Engineer: A histidine sits amid the helical part of this site, with a strand running nearby. The target is prefoldin subunit beta from a Candidatus Aenigmatarchaeota archaeon, and the binder is a nanobody, numbered sequentially along its chain.

Target: MSELENLIGHLQMQNQQLQSLMMQKQTLMMQSKEIEKALEHVELATDDIYRSVGPILIKTSASDVKSQLEEEKEELDIKIKTLESQEKRLKDKLKENQEKIQNMMPAGQGG

Starting nanobody: DVQLVESGGGLVQAGGSLGLSCAASGTTFSNSVVGWYRQAPGKQREMVATSLAINLASYADSAKGRFTISRDNAKNTVYLQMNSLKPEDTAVYYCNYRSYSGGKLLADYWGQGTQVTVSS

Here is the predicted structure of the unmutated complex.
Amino acid sequence: MSELENLIGHLQMQNQQLQSLMMQKQTLMMQSKEIEKALEHVELATDDIYRSVGPILIKTSASDVKSQLEEEKEELDIKIKTLESQEKRLKDKLKENQEKIQNMMPAGQGG
Amino acid sequence: DVQLVESGGGLVQAGGSLGLSCAASGTTFSNSVVGWYRQAPGKQREMVATSLAINLASYADSAKGRFTISRDNAKNTVYLQMNSLKPEDTAVYYCNYRSYSGGKLLADYWGQGTQVTVSS
């Protein structure tokens, strides 16, 4: 395998890794938004709140639900920040490898 | 352009059960407050049950222990299971959708209602 073929293979693998990271980040961001909206709705509630656990309803308080949701959101937001850092590092590595490949393939050279 | 369509109403004897459903089009129930209200003749419309999020709900005292609200966000549908029905539960039942941002009400939609009649 030539050095150029190895670099192209690495670039393709890094692109696949980047897509996986972006999908993970999107899922966590959606979950964080769902929690944010649940927090907003809990603040608006004027009656008793119940959690559903399968067929069972458990009476709870707005303050307990709020504390639990805030903790869950904080954990998600930390994970999102970690994925954003990993995404940035991988994007920088991709740019570096693309420049290496470009320097091995002068303008007009295919393949 | 939200549309809410209730179904499942009808005539039932006291002590019986009835399941209502409400399907939405033009929006998703995800991240919204959806619920059931009712209005008996000559009375004000009152909250029966409200789904605040998946697995989080609030109930009026009159519904507690007898009625259960649930939602299926994938089907954009909210349900009200009514057990141990009483003549006092006779009313038109309305589905309600509300969305908020920053505590501000952005949308407030109602269905046309479904009649529930409980005979003694």

How do they meet?

Analyst: Every structure and outcome here is a computer prediction, not a measurement. Binder Val33 and Leu52 rest against that histidine, target His41. CDR2 pairs with the target's strand, while CDR3 hydrogen-bonds to target Lys37 and Glu40.

Engineer: If the binder carried p.Ser58Met and p.Ser101Tyr, would it bind more strongly?

Analyst: No, predicted binding weakens, with no reliable placement. Methionine lacks the hydroxyl with which binder Ser58 can bond to target Asp48's backbone, though either substitution could be responsible.

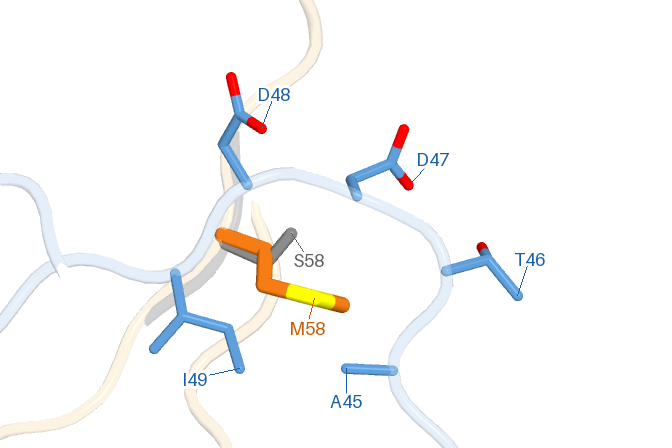
Overlay of p.Ser58Met near target Asp47 and Asp48, with old side chains gray, new ones orange and target residues blue. Dashes in these pictures mark polar contacts in a single prediction; the text follows the consensus of the predictions, so the two can differ.

Engineer: Do p.Leu52Val and p.Ala53Val reduce binding?

Analyst: Yes, the prediction worsens and the pose becomes uncertain. Binder Leu52 lies against target His41 and Ile49, and the shorter valine may not span them.

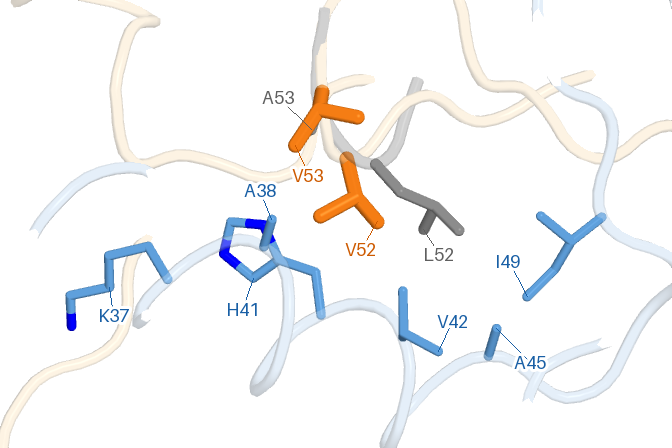
Overlay of p.Leu52Val and p.Ala53Val near target Ala38, His41 and Ile49.

Engineer: Could p.Leu52Pro with p.Tyr100Ser cost the binder some grip?

Analyst: Yes, the modelled grip loosens, leaving no trustworthy pose. Proline constrains a binder backbone that bonded to target His41, and serine removes the ring resting on target Leu44. Either could matter.

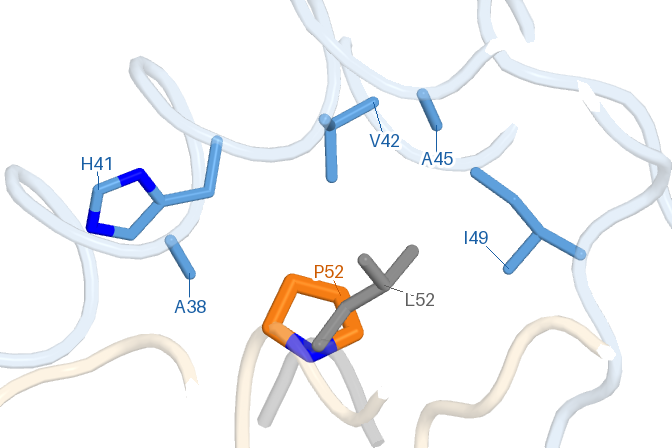
Close-up of p.Leu52Pro near target His41 and Ile49.

Engineer: Would p.Ala57Leu strengthen binding?

Analyst: No, predicted binding stays about the same. This position pairs with target Tyr50 through its backbone, which leucine preserves, although neighbouring binder leucines lose contact with target Ile49 and Arg51. The starting sequence remains the working design.

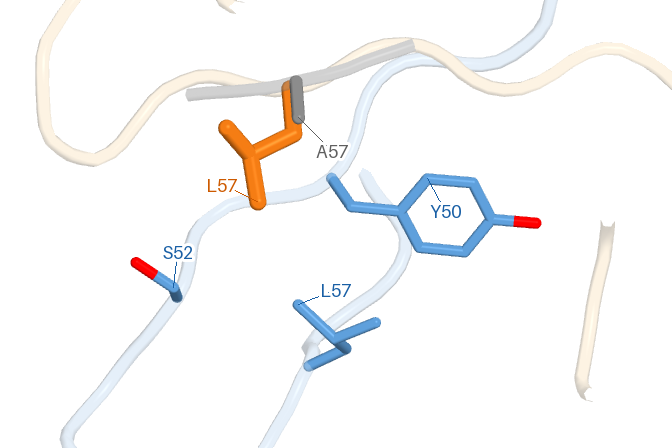
Close-up of p.Ala57Leu near target Tyr50 and Leu57.

Engineer: Do p.Val33Leu and p.Ser58Ile weaken it?

Analyst: Yes, computed binding falls, without a dependable pose. One enlarges the side chain against target His41, and the other removes the hydroxyl beside target Asp48. This step cannot separate them.

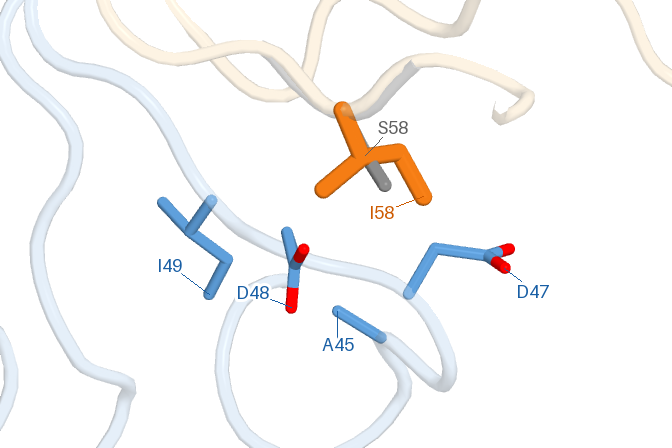
Overlay of p.Ser58Ile near target Asp47 and Asp48.

Engineer: Could p.Ser32Asn with p.Tyr100Arg loosen the grip?

Analyst: Yes, the predicted grip slackens and placement is unclear. Binder Ser32 only grazed target His41, whereas binder Tyr100 engaged target Lys37 and Leu44, making the tyrosine's loss the likelier cause.

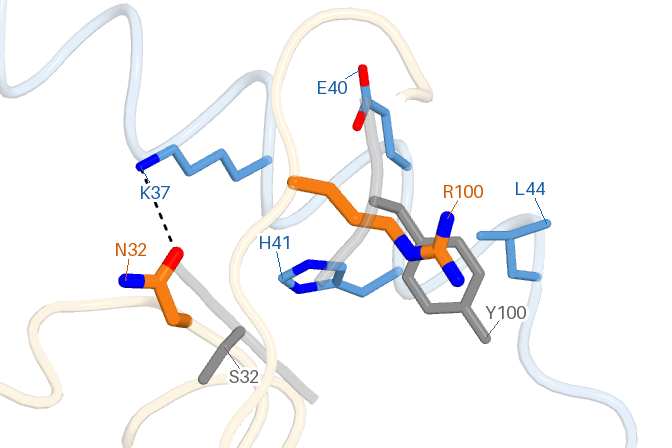
Close-up of p.Ser32Asn and p.Tyr100Arg near target Lys37, His41 and Leu44.

Engineer: With p.Leu56Pro and p.Tyr100Thr, would binding get stronger?

Analyst: No, it is expected to weaken, and no convincing pose emerges. Besides the tyrosine, this removes a leucine nestled against target Ile49, Arg51 and Val65. Proline also tends to disrupt strands.

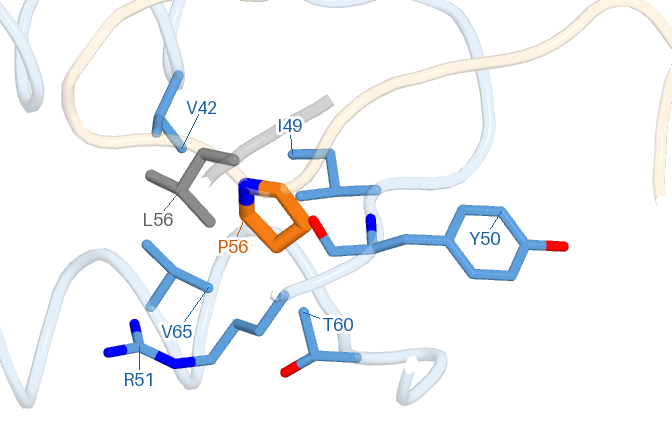
Overlay of p.Leu56Pro near target Ile49, Arg51 and Val65.

Engineer: Does p.Ser30Arg reduce binding?

Analyst: No, it greatly increases predicted binding. The CDR1 serine had no lasting target contact, whereas the long, positive arginine forms a salt bridge with target Glu34. This becomes the working design.

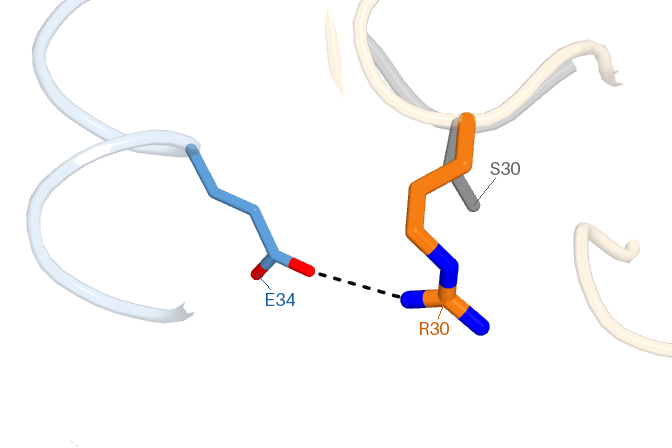
Close-up of p.Ser30Arg with target Glu34.

Engineer: Could p.Asn55Asp with p.Tyr100Arg cost some grip?

Analyst: Yes, the computed grip loosens. Both positions keep their backbone bonds, and the arginine still touches target Leu44. However, binder Ser58 and Tyr59 lose bonds that the working design makes to target Asp47 and Asp48, suggesting disturbed strand pairing.

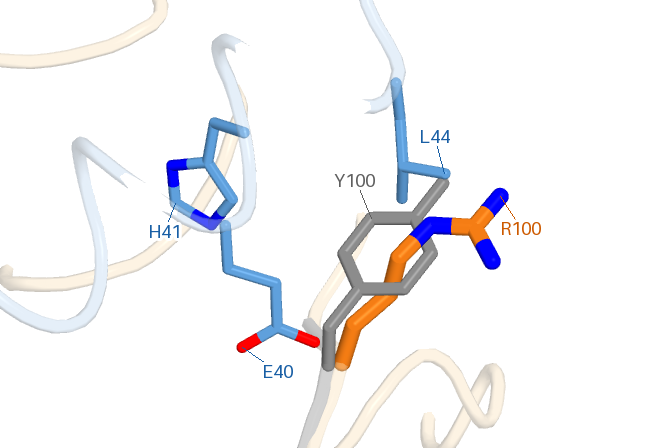
Close-up of p.Tyr100Arg near target Glu40, His41 and Leu44.

Engineer: If it carried p.Val33Leu and p.Ser101Asp, would binding strengthen?

Analyst: Yes, the prediction improves, and both join the working design. Where serine merely brushed the target, binder Asp101 forms a salt bridge with target Lys37. Binder Leu33 stays against target His41, and binder Leu52 now reaches target Ala45. The bridge is a plausible reason, but neither substitution is isolated.

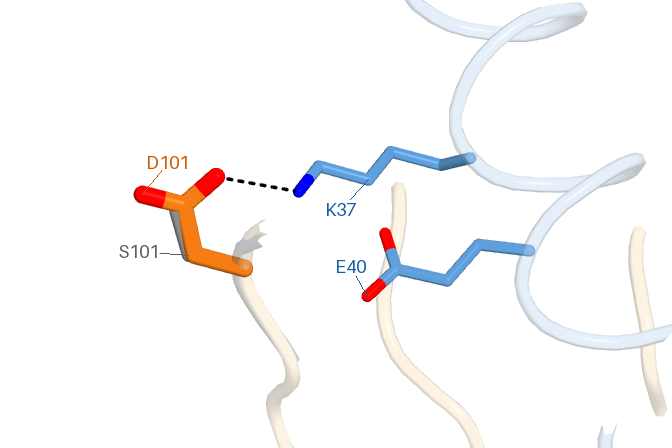
Close-up of p.Ser101Asp near target Lys37 and Glu40.

Engineer: Does p.Tyr59Phe reduce binding?

Analyst: No, predicted binding holds. Either ring lies against target Tyr50 and Leu57, and the backbone bond to target Asp48 persists, so the hydroxyl seems dispensable. The working design keeps tyrosine.

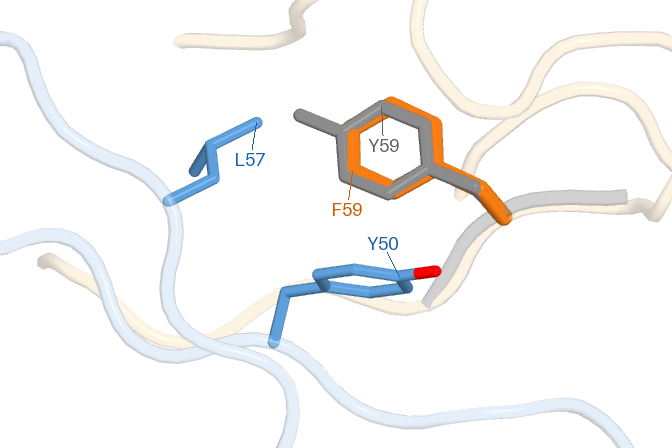
Close-up of p.Tyr59Phe near target Tyr50 and Leu57.

Engineer: Could p.Ala53His loosen the grip?

Analyst: No, the modelled grip stays much as before. Alanine hardly reached target Ala38, while histidine settles against both it and target Glu34. The added contact brings no clear gain, so it is not adopted here.

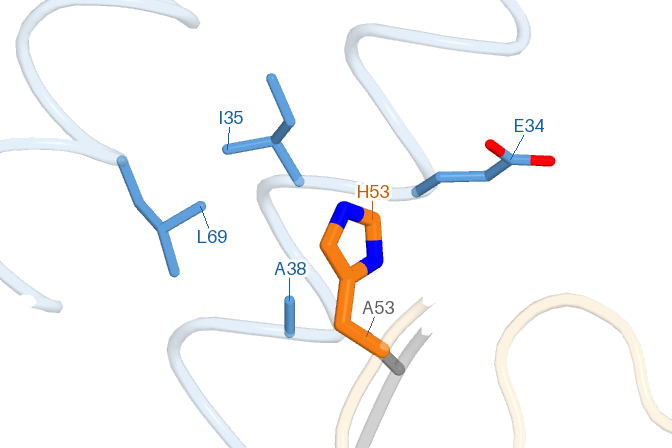
Close-up of p.Ala53His near target Glu34 and Ala38.

Engineer: Would p.Leu56Asn with p.Ser58Met make binding stronger?

Analyst: No, predicted binding weakens sharply, with no credible pose. Polar asparagine probably suits target Ile49 and Val65 poorly, and methionine gives up serine's bonds to the backbone of target Asp47 and Asp48.

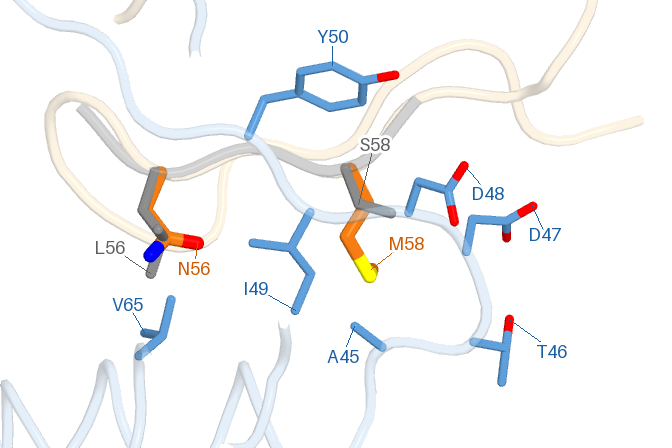
Overlay of p.Leu56Asn and p.Ser58Met near target Asp47, Asp48, Ile49 and Val65.

Engineer: Does p.Tyr100Phe reduce binding?

Analyst: Yes, the predicted loss is large, and the pose becomes unreliable. Only a hydroxyl goes, and the tyrosine's backbone bond to target Lys37 and contact with target Leu44 do not explain why that matters so much.

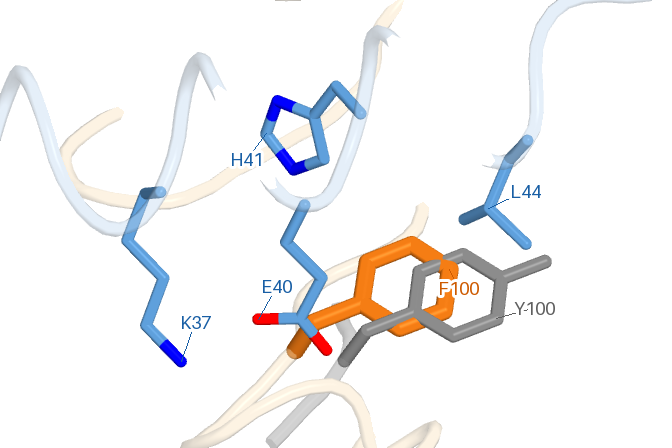
Overlay of p.Tyr100Phe near target Lys37, Glu40 and Leu44.

Engineer: Could p.Asn31Gly with p.Ala53His cost some grip?

Analyst: No, the computed grip tightens, and both enter the working design. Glycine gives up asparagine's packing against target Glu34 and Lys37, while binder His53 meets target Glu34 and Ala38, and binder Arg30 leans on target Met30 and Glu34. Since histidine alone changed little, glycine seems to contribute, perhaps by giving its neighbours room or flexibility.

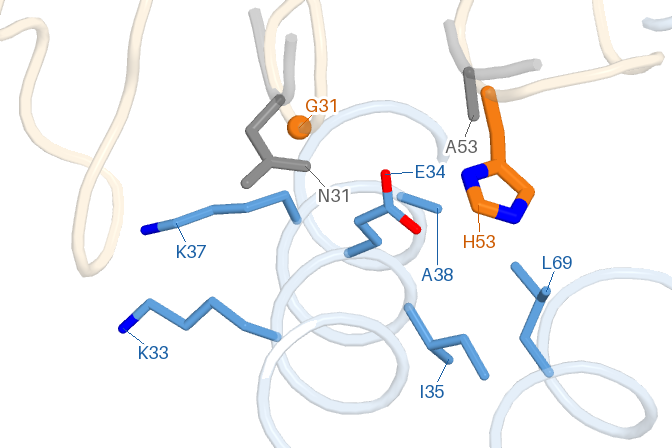
Close-up of p.Asn31Gly and p.Ala53His near target Glu34, Lys37 and Ala38.

Engineer: On this background, would p.Tyr59Phe strengthen binding?

Analyst: No, the prediction is about level. The ring still covers target Tyr50 and Leu57, although the backbone bond to target Asp48 goes, as does binder Leu52's contact with target Ala45. Tyrosine stays.

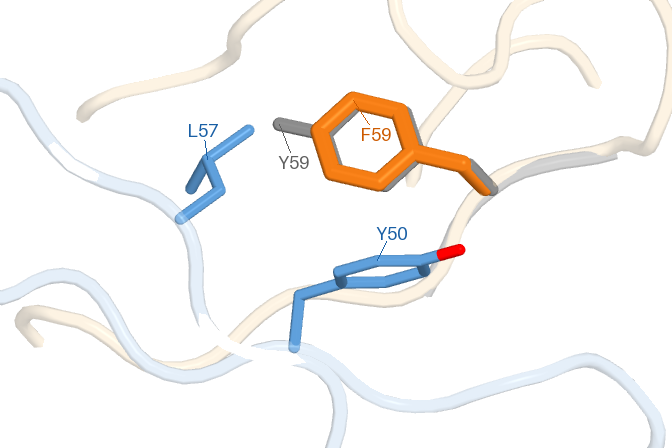
Close-up of p.Tyr59Phe beside target Tyr50 and Leu57.

Engineer: Do p.Ser32Ala and p.Ser58Thr reduce binding?

Analyst: No, modelled binding holds. Binder Ala32 only skims target His41, as serine did. Binder Thr58 trades hydrogen bonds for packing against target Asp47 and Ile49, so those bonds appear replaceable by a small, snug side chain. Neither is kept.

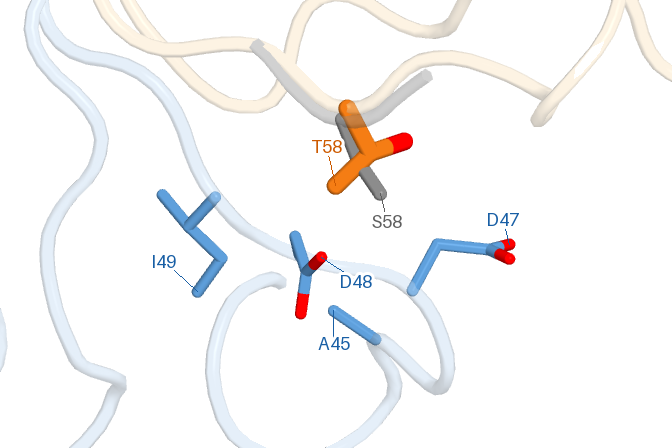
Close-up of p.Ser58Thr near target Asp47, Asp48 and Ile49.

Engineer: Could p.Gly31Leu with p.Asn55Phe loosen the grip?

Analyst: Yes, the predicted grip loosens greatly, and no firm pose remains. Both add bulk, one beside target Glu34 and the other where binder Asn55 pairs with target Ser52. Either might crowd the interface.

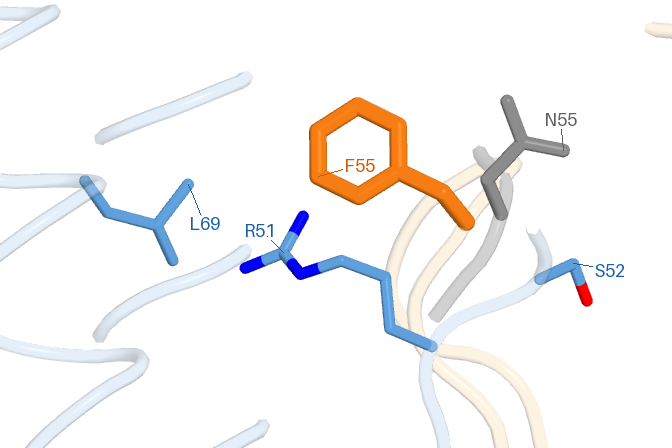
Overlay of p.Asn55Phe near target Arg51, Ser52 and Leu69.

Engineer: If it carried p.Gly31Phe and p.Gly102His, would binding get stronger?

Analyst: No, expected binding stays about the same, so neither is kept. Binder Phe31 finds room against target Met30, Lys33 and Glu34, and binder His102 retains the backbone bond to target Glu40. Bulk evidently can fit at binder position 31, which shifts suspicion in the previous step toward p.Asn55Phe.

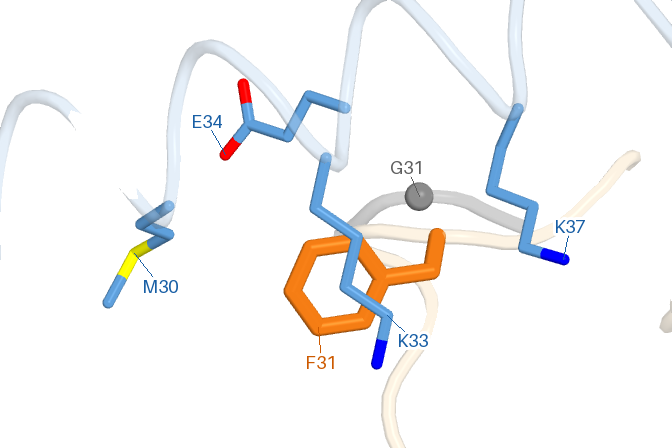
Close-up of p.Gly31Phe near target Met30, Lys33 and Glu34.

Engineer: Which design comes out best overall?

Analyst: The one carrying p.Ser30Arg, p.Asn31Gly, p.Val33Leu, p.Ala53His and p.Ser101Asp. It is predicted to bind far better than the start, with a confidently modelled interface.

Final nanobody: DVQLVESGGGLVQAGGSLGLSCAASGTTFRGSLVGWYRQAPGKQREMVATSLHINLASYADSAKGRFTISRDNAKNTVYLQMNSLKPEDTAVYYCNYRSYDGGKLLADYWGQGTQVTVSS

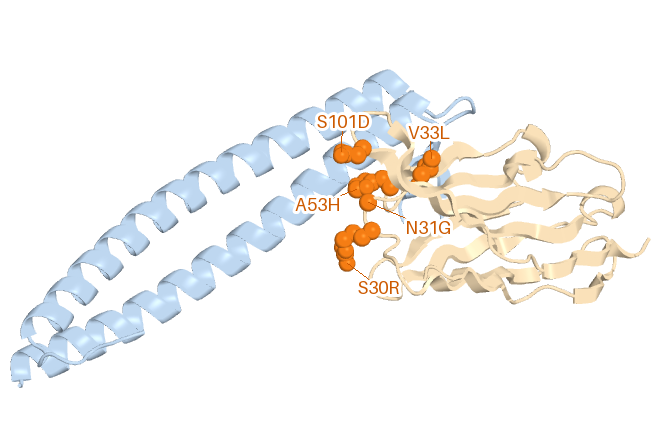
The whole final complex, with the target pale blue, the binder pale orange and side chains that differ from the start as orange spheres.

Engineer: So what does this target want from a binder?

Analyst: The predictions favor complementary charges along its helix: above all binder Arg30 facing target Glu34, and probably binder Asp101 facing target Lys37. They favor Gly31 together with His53 in the binder, and leucines at 33, 52 and 56 covering target His41, Ile49 and Val65.

They also favor intact backbone pairing between CDR2 and the target's strand, with a small hydroxyl-bearing residue at binder position 58 and an aromatic ring at 59. Binder Tyr100 is best left alone, since even phenylalanine fares much worse. On the weaker evidence of paired substitutions, the predictions discourage shorter side chains or proline at binder positions 52 and 56, bulk at 55 and 58, and an acid at 55.